The starting design was a 94-residue helical minibinder, modelled with its first and fourth helices against a bacterial DUF5069 domain-containing protein.

Target: MSTDPFPRTPYDQLHGLVYLPRLLDKIRLHAAHRLPEDYISNLGHPEKMDGFCLRFLGIEYQQLVAYVTSGATDEEIWAWTLKEGQIHSKEEILLWNEYMRKYGWRDQASKTLRRRLQEGGYGDRSDIQTFFDFLDLDEGREVLQSRE

Starting design: GISKAEMRDEIDRFFIATRVAQELKAAGESLEDAKARAKAEGLALDPLDLEMIEEGYNAKPKHKGDDVESPNEYSAWDMFEIALALVRKLSAAQ

Predicted structure:
Amino acid sequence: MSTDPFPRTPYDQLHGLVYLPRLLDKIRLHAAHRLPEDYISNLGHPEKMDGFCLRFLGIEYQQLVAYVTSGATDEEIWAWTLKEGQIHSKEEILLWNEYMRKYGWRDQASKTLRRRLQEGGYGDRSDIQTFFDFLDLDEGREVLQSRE
Amino acid sequence: GISKAEMRDEIDRFFIATRVAQELKAAGESLEDAKARAKAEGLALDPLDLEMIEEGYNAKPKHKGDDVESPNEYSAWDMFEIALALVRKLSAAQ
Repeated sequence: MSTDPFPRTPYDQLHGLVYLPRLLDKIRLHAAHRLPEDYISNLGHPEKMDGFCLRFLGIEYQQLVAYVTSGATDEEIWAWTLKEGQIHSKEEILLWNEYMRKYGWRDQASKTLRRRLQEGGYGDRSDIQTFFDFLDLDEGREVLQSRE
Repeated sequence: GISKAEMRDEIDRFFIATRVAQELKAAGESLEDAKARAKAEGLALDPLDLEMIEEGYNAKPKHKGDDVESPNEYSAWDMFEIALALVRKLSAAQ
């Protein structure tokens, strides 16, 4: 069984915002030389989920890296985003959360998701329809099929 | 407030409406034809749906992303930015 560390699931939230905990873990793991090598090219990438999160929060990647690597906690980073970035309404956060949770489903990214599933040996998993679920599957977490 | 399920449904309807509009715009069809086609494909076209189609038809792509094969296609992030602008517009009109 692999002991390689993975960042938190993209479903994890910090103050109700999905994905941000995962981004912070990726930066921490990279600074500790523990981030899987095939993750490094996507780290902070402006046109992928890290970049989406940075643009939604209105913060700069290099400033975030500097603060995270100085030892800031999740709570200290959240407070910093409120000072330096964009403050969002509850409805805007709900839009972000639901949009990110559904990313890959019947959208422009669906072809890329299907390709990634095939390349990872998951081509028979037609039930995996989002990048969030793909990441949980590929990183060995349980993929929850329940819809409430 | 809007529920989680209601937000998800609005996002799904938004993607369908704007994709149809963009495909028809790329084919040289008018905005009116794009609306008629969306209705014929089974979209319930309430005033918010119509506004989503118009925003998608008139917007210009700004982001390339892995999911875009031509400069005239909307990336997933372009779609999110349009949706966010609509949420802000509706909140301001309260």

All structures were computed, and the effect of each substitution was inferred from the predicted interface rather than measured.

On binder helix 4, W77 and F80 lay against a hydrophobic patch formed by target F52, F56, L95, W96 and Y99. Helix 1 set M7, I11 and F15 alongside, on a stretch running from target L94 to D107. Salt bridges joined binder R8, D12, D66, E69 and R88 to target E98, K102, K48, K111 and E92, respectively. Each round changed one residue in the parent, meaning the best design so far.

## Round 1: F80Y

The F80Y variant's affinity was estimated to be far lower than the starting design's. Binder F80 had nestled among target F56, L95, W96 and Y99. A hydroxyl may have been hard to accommodate there in this parent, but the variant could not be placed reliably, leaving the cause uncertain.

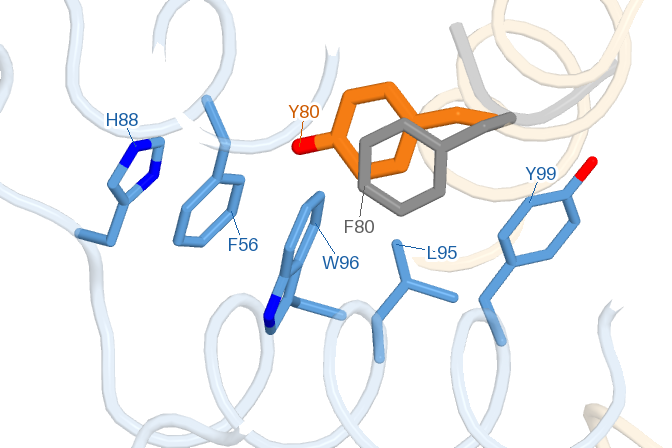
F80Y, with the old side chain in gray, the new in orange, and target F56, H88, L95, W96 and Y99 in blue. In every panel, a dashed line is a polar contact in that particular model; the description keeps to bonds found in a majority of the models.

## Round 2: F15Y

The F15Y variant, set against the parent, was predicted to be an equivalent binder. The helix 1 ring still met target D107 but left Y99, and binder E69 lost its salt bridge to target K111, with no evident net cost. F15 was retained.

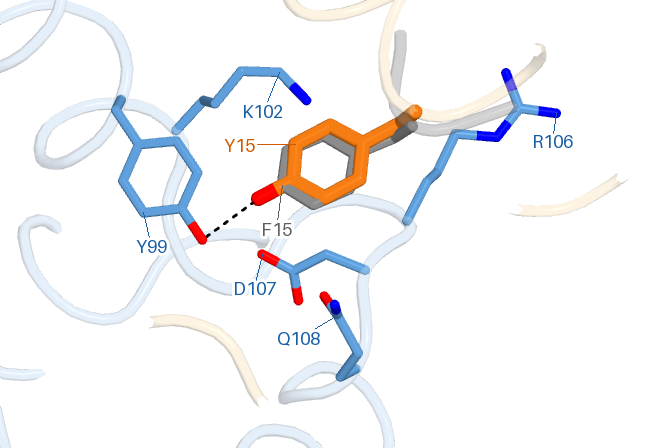
F15Y beside target Y99, K102, R106, D107 and Q108.

## Round 3: L84D

Predicted binding, given L84D, dropped. On helix 4, leucine had rested against target E92 and L95, whereas aspartate found no lasting partner. The binder shifted, separating its D66 from target K48 and its D67 from Q108 and A109. A short acid probably suited neither the nonpolar L95 nor the negative E92, and leucine stayed.

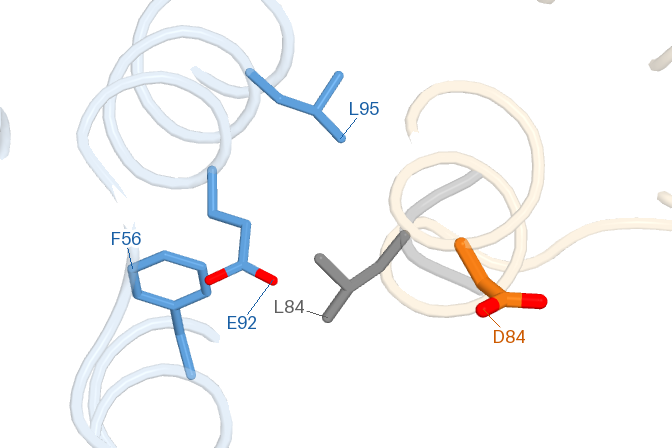
L84D near target F56, E92 and L95.

## Round 4: Y57F

Y57F pushed computed binding essentially nowhere and was set aside. Neither ring at this helix 3 position made a persistent contact with the target, so the hydroxyl apparently contributed little to the interface.

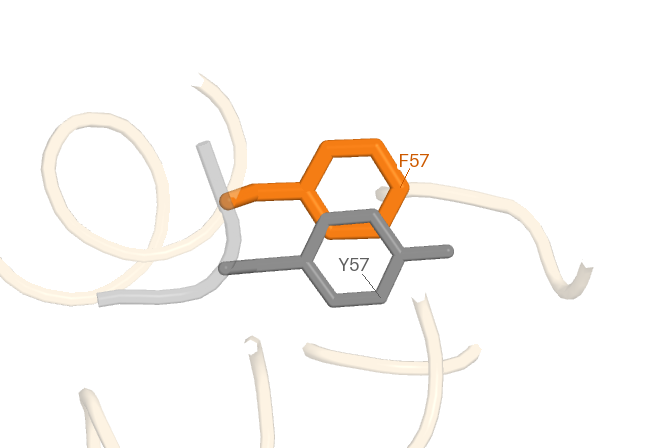
Y57F, with no target residue close enough to draw.

## Round 5: Y74L

The Y74L variant's affinity was estimated to be far higher than the parent's, and it became the new parent. In the loop before helix 4, tyrosine had only grazed target Q108; with leucine, the binder backbone formed a hydrogen bond to that residue. The side chain's role was probably indirect, with the smaller leucine letting the loop settle against the target.

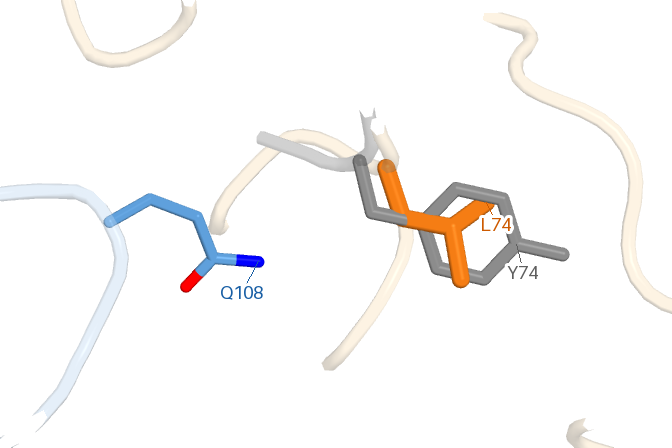
Y74L next to target Q108.

## Round 6: K4R

Against this parent, K4R gave an equivalent predicted binder and was not kept. Early in helix 1, lysine had touched target E98 and E148 and hydrogen-bonded to the R147 backbone. Arginine moved that bond to the E148 backbone and added a salt bridge to E98, but also pressed against the positive R101, which may have offset the gain.

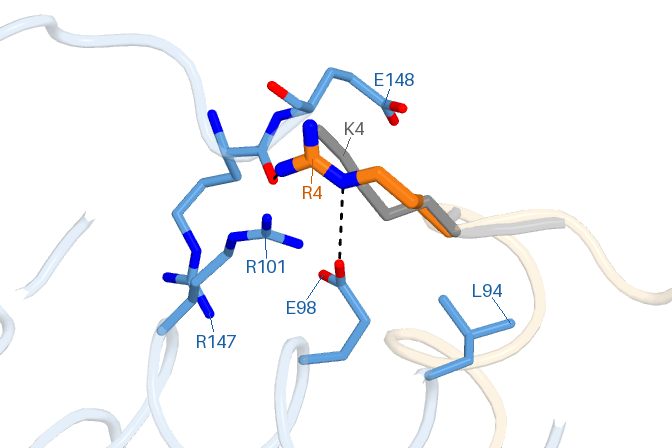
K4R among target L94, E98, R101, R147 and E148.

## Round 7: L74E

With L74E, modelled binding fell steeply, so leucine remained. The backbone hydrogen bond to target Q108 disappeared, and glutamate paired with target R55 while lying near the like-charged E47. The binder moved, its K4 leaving target E98 and its M7 leaving L95. The new charge seems to have drawn the loop into an arrangement that cost more than the salt bridge returned.

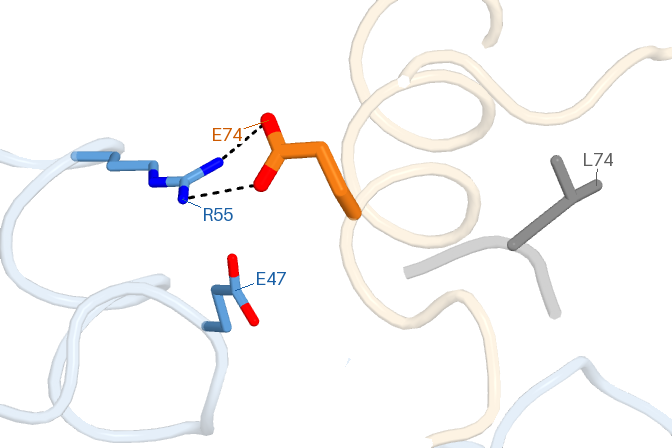
L74E near target E47 and R55, with the old binder laid onto the new pose.

## Round 8: I11V

I11V pushed predicted binding upward and was carried forward. On helix 1, isoleucine had contacted target L95, E98, Y99 and K102, while valine reached only E98 and K102. However, binder F15 gained target Y103 and W105, and binder R8 settled against E98. Trimming one carbon plausibly let the neighbouring side chains fit more closely.

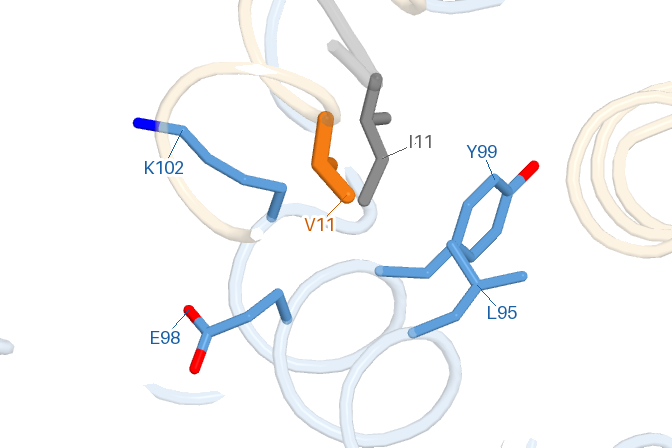
I11V facing target L95, E98, Y99 and K102.

## Round 9: E10F

The E10F variant's estimated affinity was higher than the parent's, and the substitution was kept. Glutamate on helix 1 had made no stable target contact. Phenylalanine reached target L95, and binder V11 picked up target Y99. The ring probably helped by covering more of the nonpolar surface around L95.

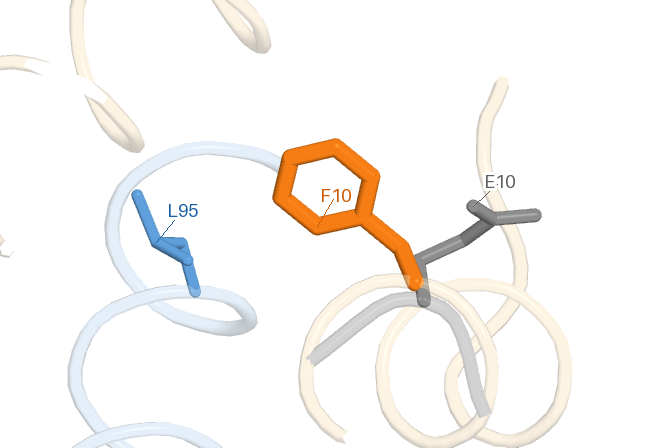
E10F beside target L95.

## Round 10: R8M

Set against the parent, now carrying Y74L, I11V and E10F, the R8M variant was predicted to bind equally well and was not adopted. Both helix 1 side chains leaned on target E98, suggesting that the charge was dispensable here. New contacts from binder D12 to target W105 and binder I16 to target R106 brought no clear benefit.

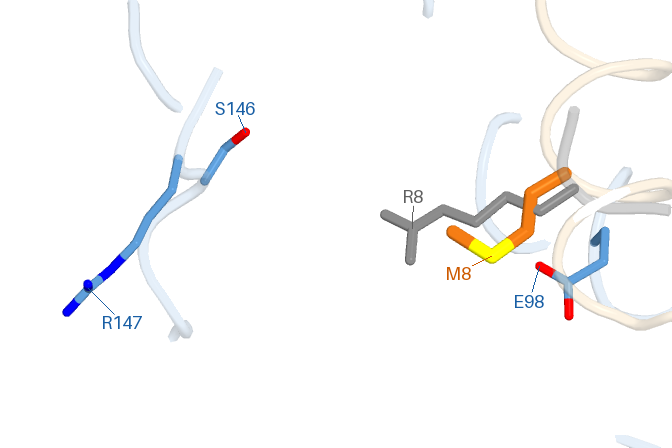
R8M near target E98, S146 and R147.

## Round 11: S91V

Given S91V, computed binding stayed level, and serine remained. Near the end of helix 4, valine turned a glancing contact with target E91 into a fuller one. A small nonpolar group against a charged residue at the rim presumably had little to offer.

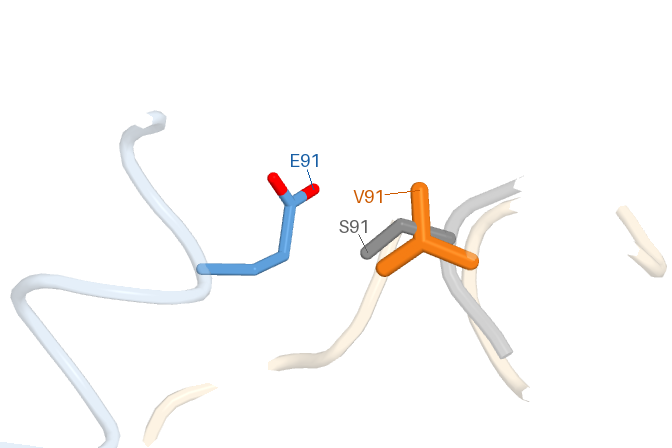
S91V opposite target E91.

## Round 12: D66E

D66E moved predicted binding in neither direction and was left out. The longer loop side chain preserved the salt bridge to target K48 and lay against that lysine, while its backbone hydrogen-bonded to target E47. Competition from water may have limited the value of these additions.

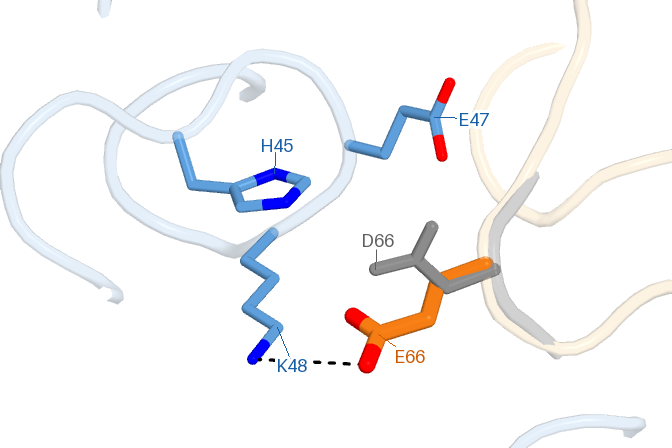
D66E by target H45, E47 and K48.

## Round 13: F15W

The F15W variant's affinity was estimated to be close to the parent's, so F15 stayed. Tryptophan kept the contacts with target Y99, K102, Y103, W105 and D107 and added a hydrogen bond to the W105 backbone. Meanwhile binder V11 and F14 lost target Y99, and binder I16 lost W105. The larger ring apparently gained at its neighbours' expense.

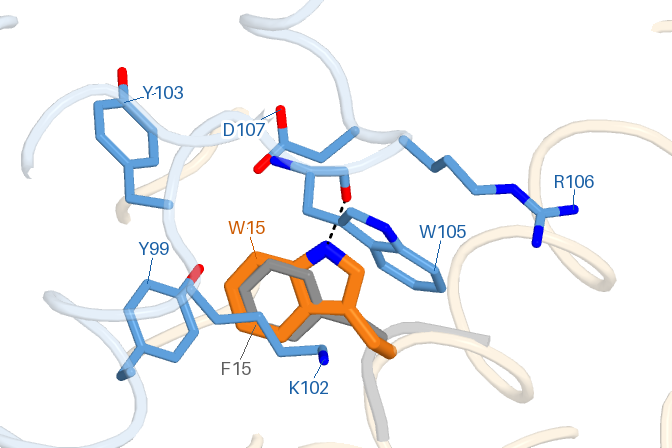
F15W among target Y99, K102, Y103, W105, R106 and D107.

## Round 14: F80Y

Made in the current parent, F80Y gave an equivalent predicted binder and was not retained. Tyrosine matched phenylalanine's contacts with target F56, L95, W96 and Y99, including the hydrogen bond from the binder backbone to Y99. The large penalty of round 1 therefore depended on context; the intervening substitutions may have steadied the interface enough to tolerate the hydroxyl.

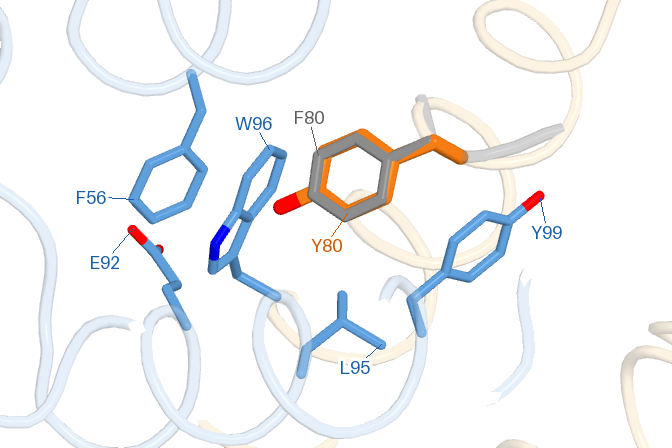
F80Y against target F56, E92, L95, W96 and Y99.

## Round 15: D66K

Modelled binding held level with D66K, and the parent stood. Reversing the charge removed the salt bridge to target K48, although lysine still lay against that residue and its backbone hydrogen-bonded to target E47. With aspartate, glutamate and lysine faring alike, this loop position did not appear to need a particular charge.

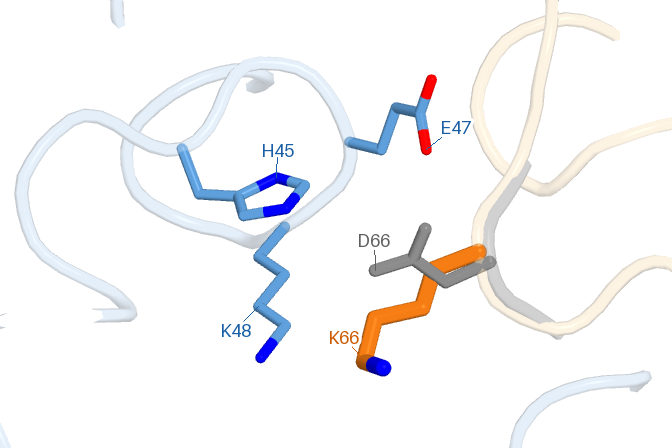
D66K by target H45, E47 and K48.

## Round 16: A76Q

A76Q left expected binding basically where it was, and alanine was kept. On helix 4, alanine touched target F52 and Y103, its backbone hydrogen-bonded to Y99. Glutamine preserved all this, reached target Q108 and added side-chain hydrogen bonds to Y99 and D107. These may only have repaid the cost of stripping water from the amide.

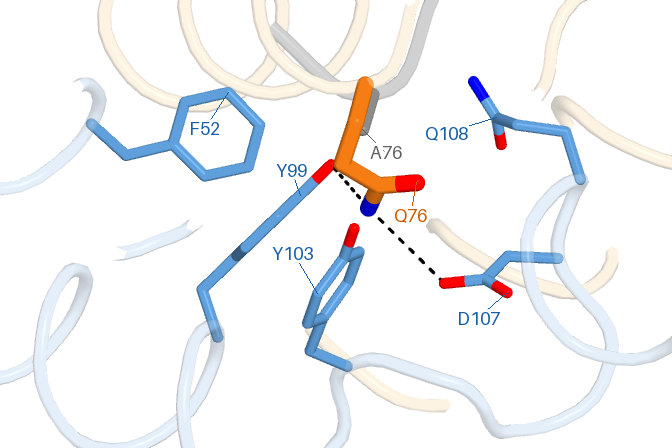
A76Q among target F52, Y99, Y103, D107 and Q108.

## Round 17: R8Y

The R8Y variant's estimated affinity was similar to the parent's, and arginine stayed. Tyrosine still rested on target E98 and added a hydrogen bond to target K102. Together with R8M, this suggested that quite different large side chains could serve at this position.

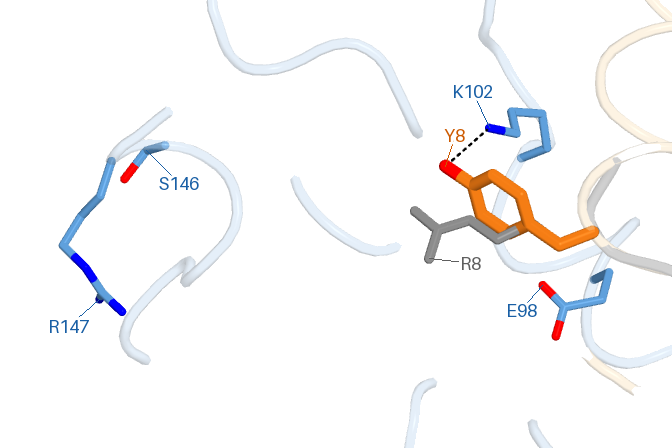
R8Y near target E98, K102, S146 and R147.

## The resulting design

The best design combined E10F, I11V and Y74L, and was predicted to bind far better than the start, with a confidently modelled interface.

Final design: GISKAEMRDFVDRFFIATRVAQELKAAGESLEDAKARAKAEGLALDPLDLEMIEEGYNAKPKHKGDDVESPNELSAWDMFEIALALVRKLSAAQ

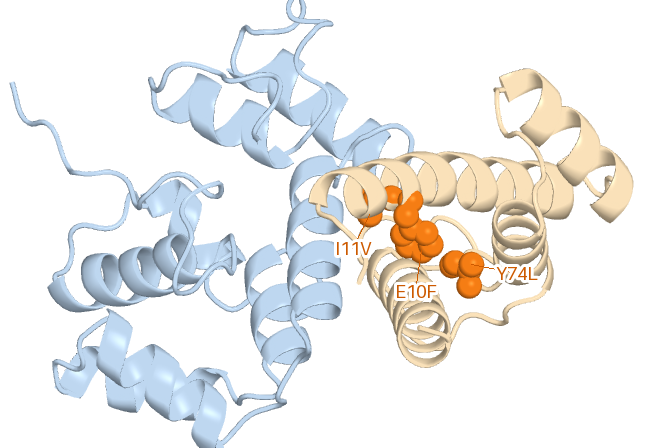
The whole final complex, with the target pale blue, the binder pale orange and the side chains that differ from the start as orange spheres.

The predictions favored a nonpolar binder face over target F52, F56, L95, W96 and Y99. Helix 4 supplied aromatic W77 and F80 and aliphatic L84, although W77 was never varied. Helix 1 did best with phenylalanine at 10 and the compact valine at 11, alongside an aromatic at 15 reaching target Y103 and W105. In the loop, leucine was preferred at 74, where the backbone could then bond to target Q108.

Salt bridges from binder D12, E41, E69 and R88 to target K102, R106, K111 and E92 surrounded this core, but were not tested directly. Extra contacts from binder positions 4, 8, 66, 76 and 91 brought no predicted gain. The predictions argued against an acid at 74 or 84, either of which shifted the binder, and for caution with tyrosine at 80, which was tolerated in one parent and very costly in another.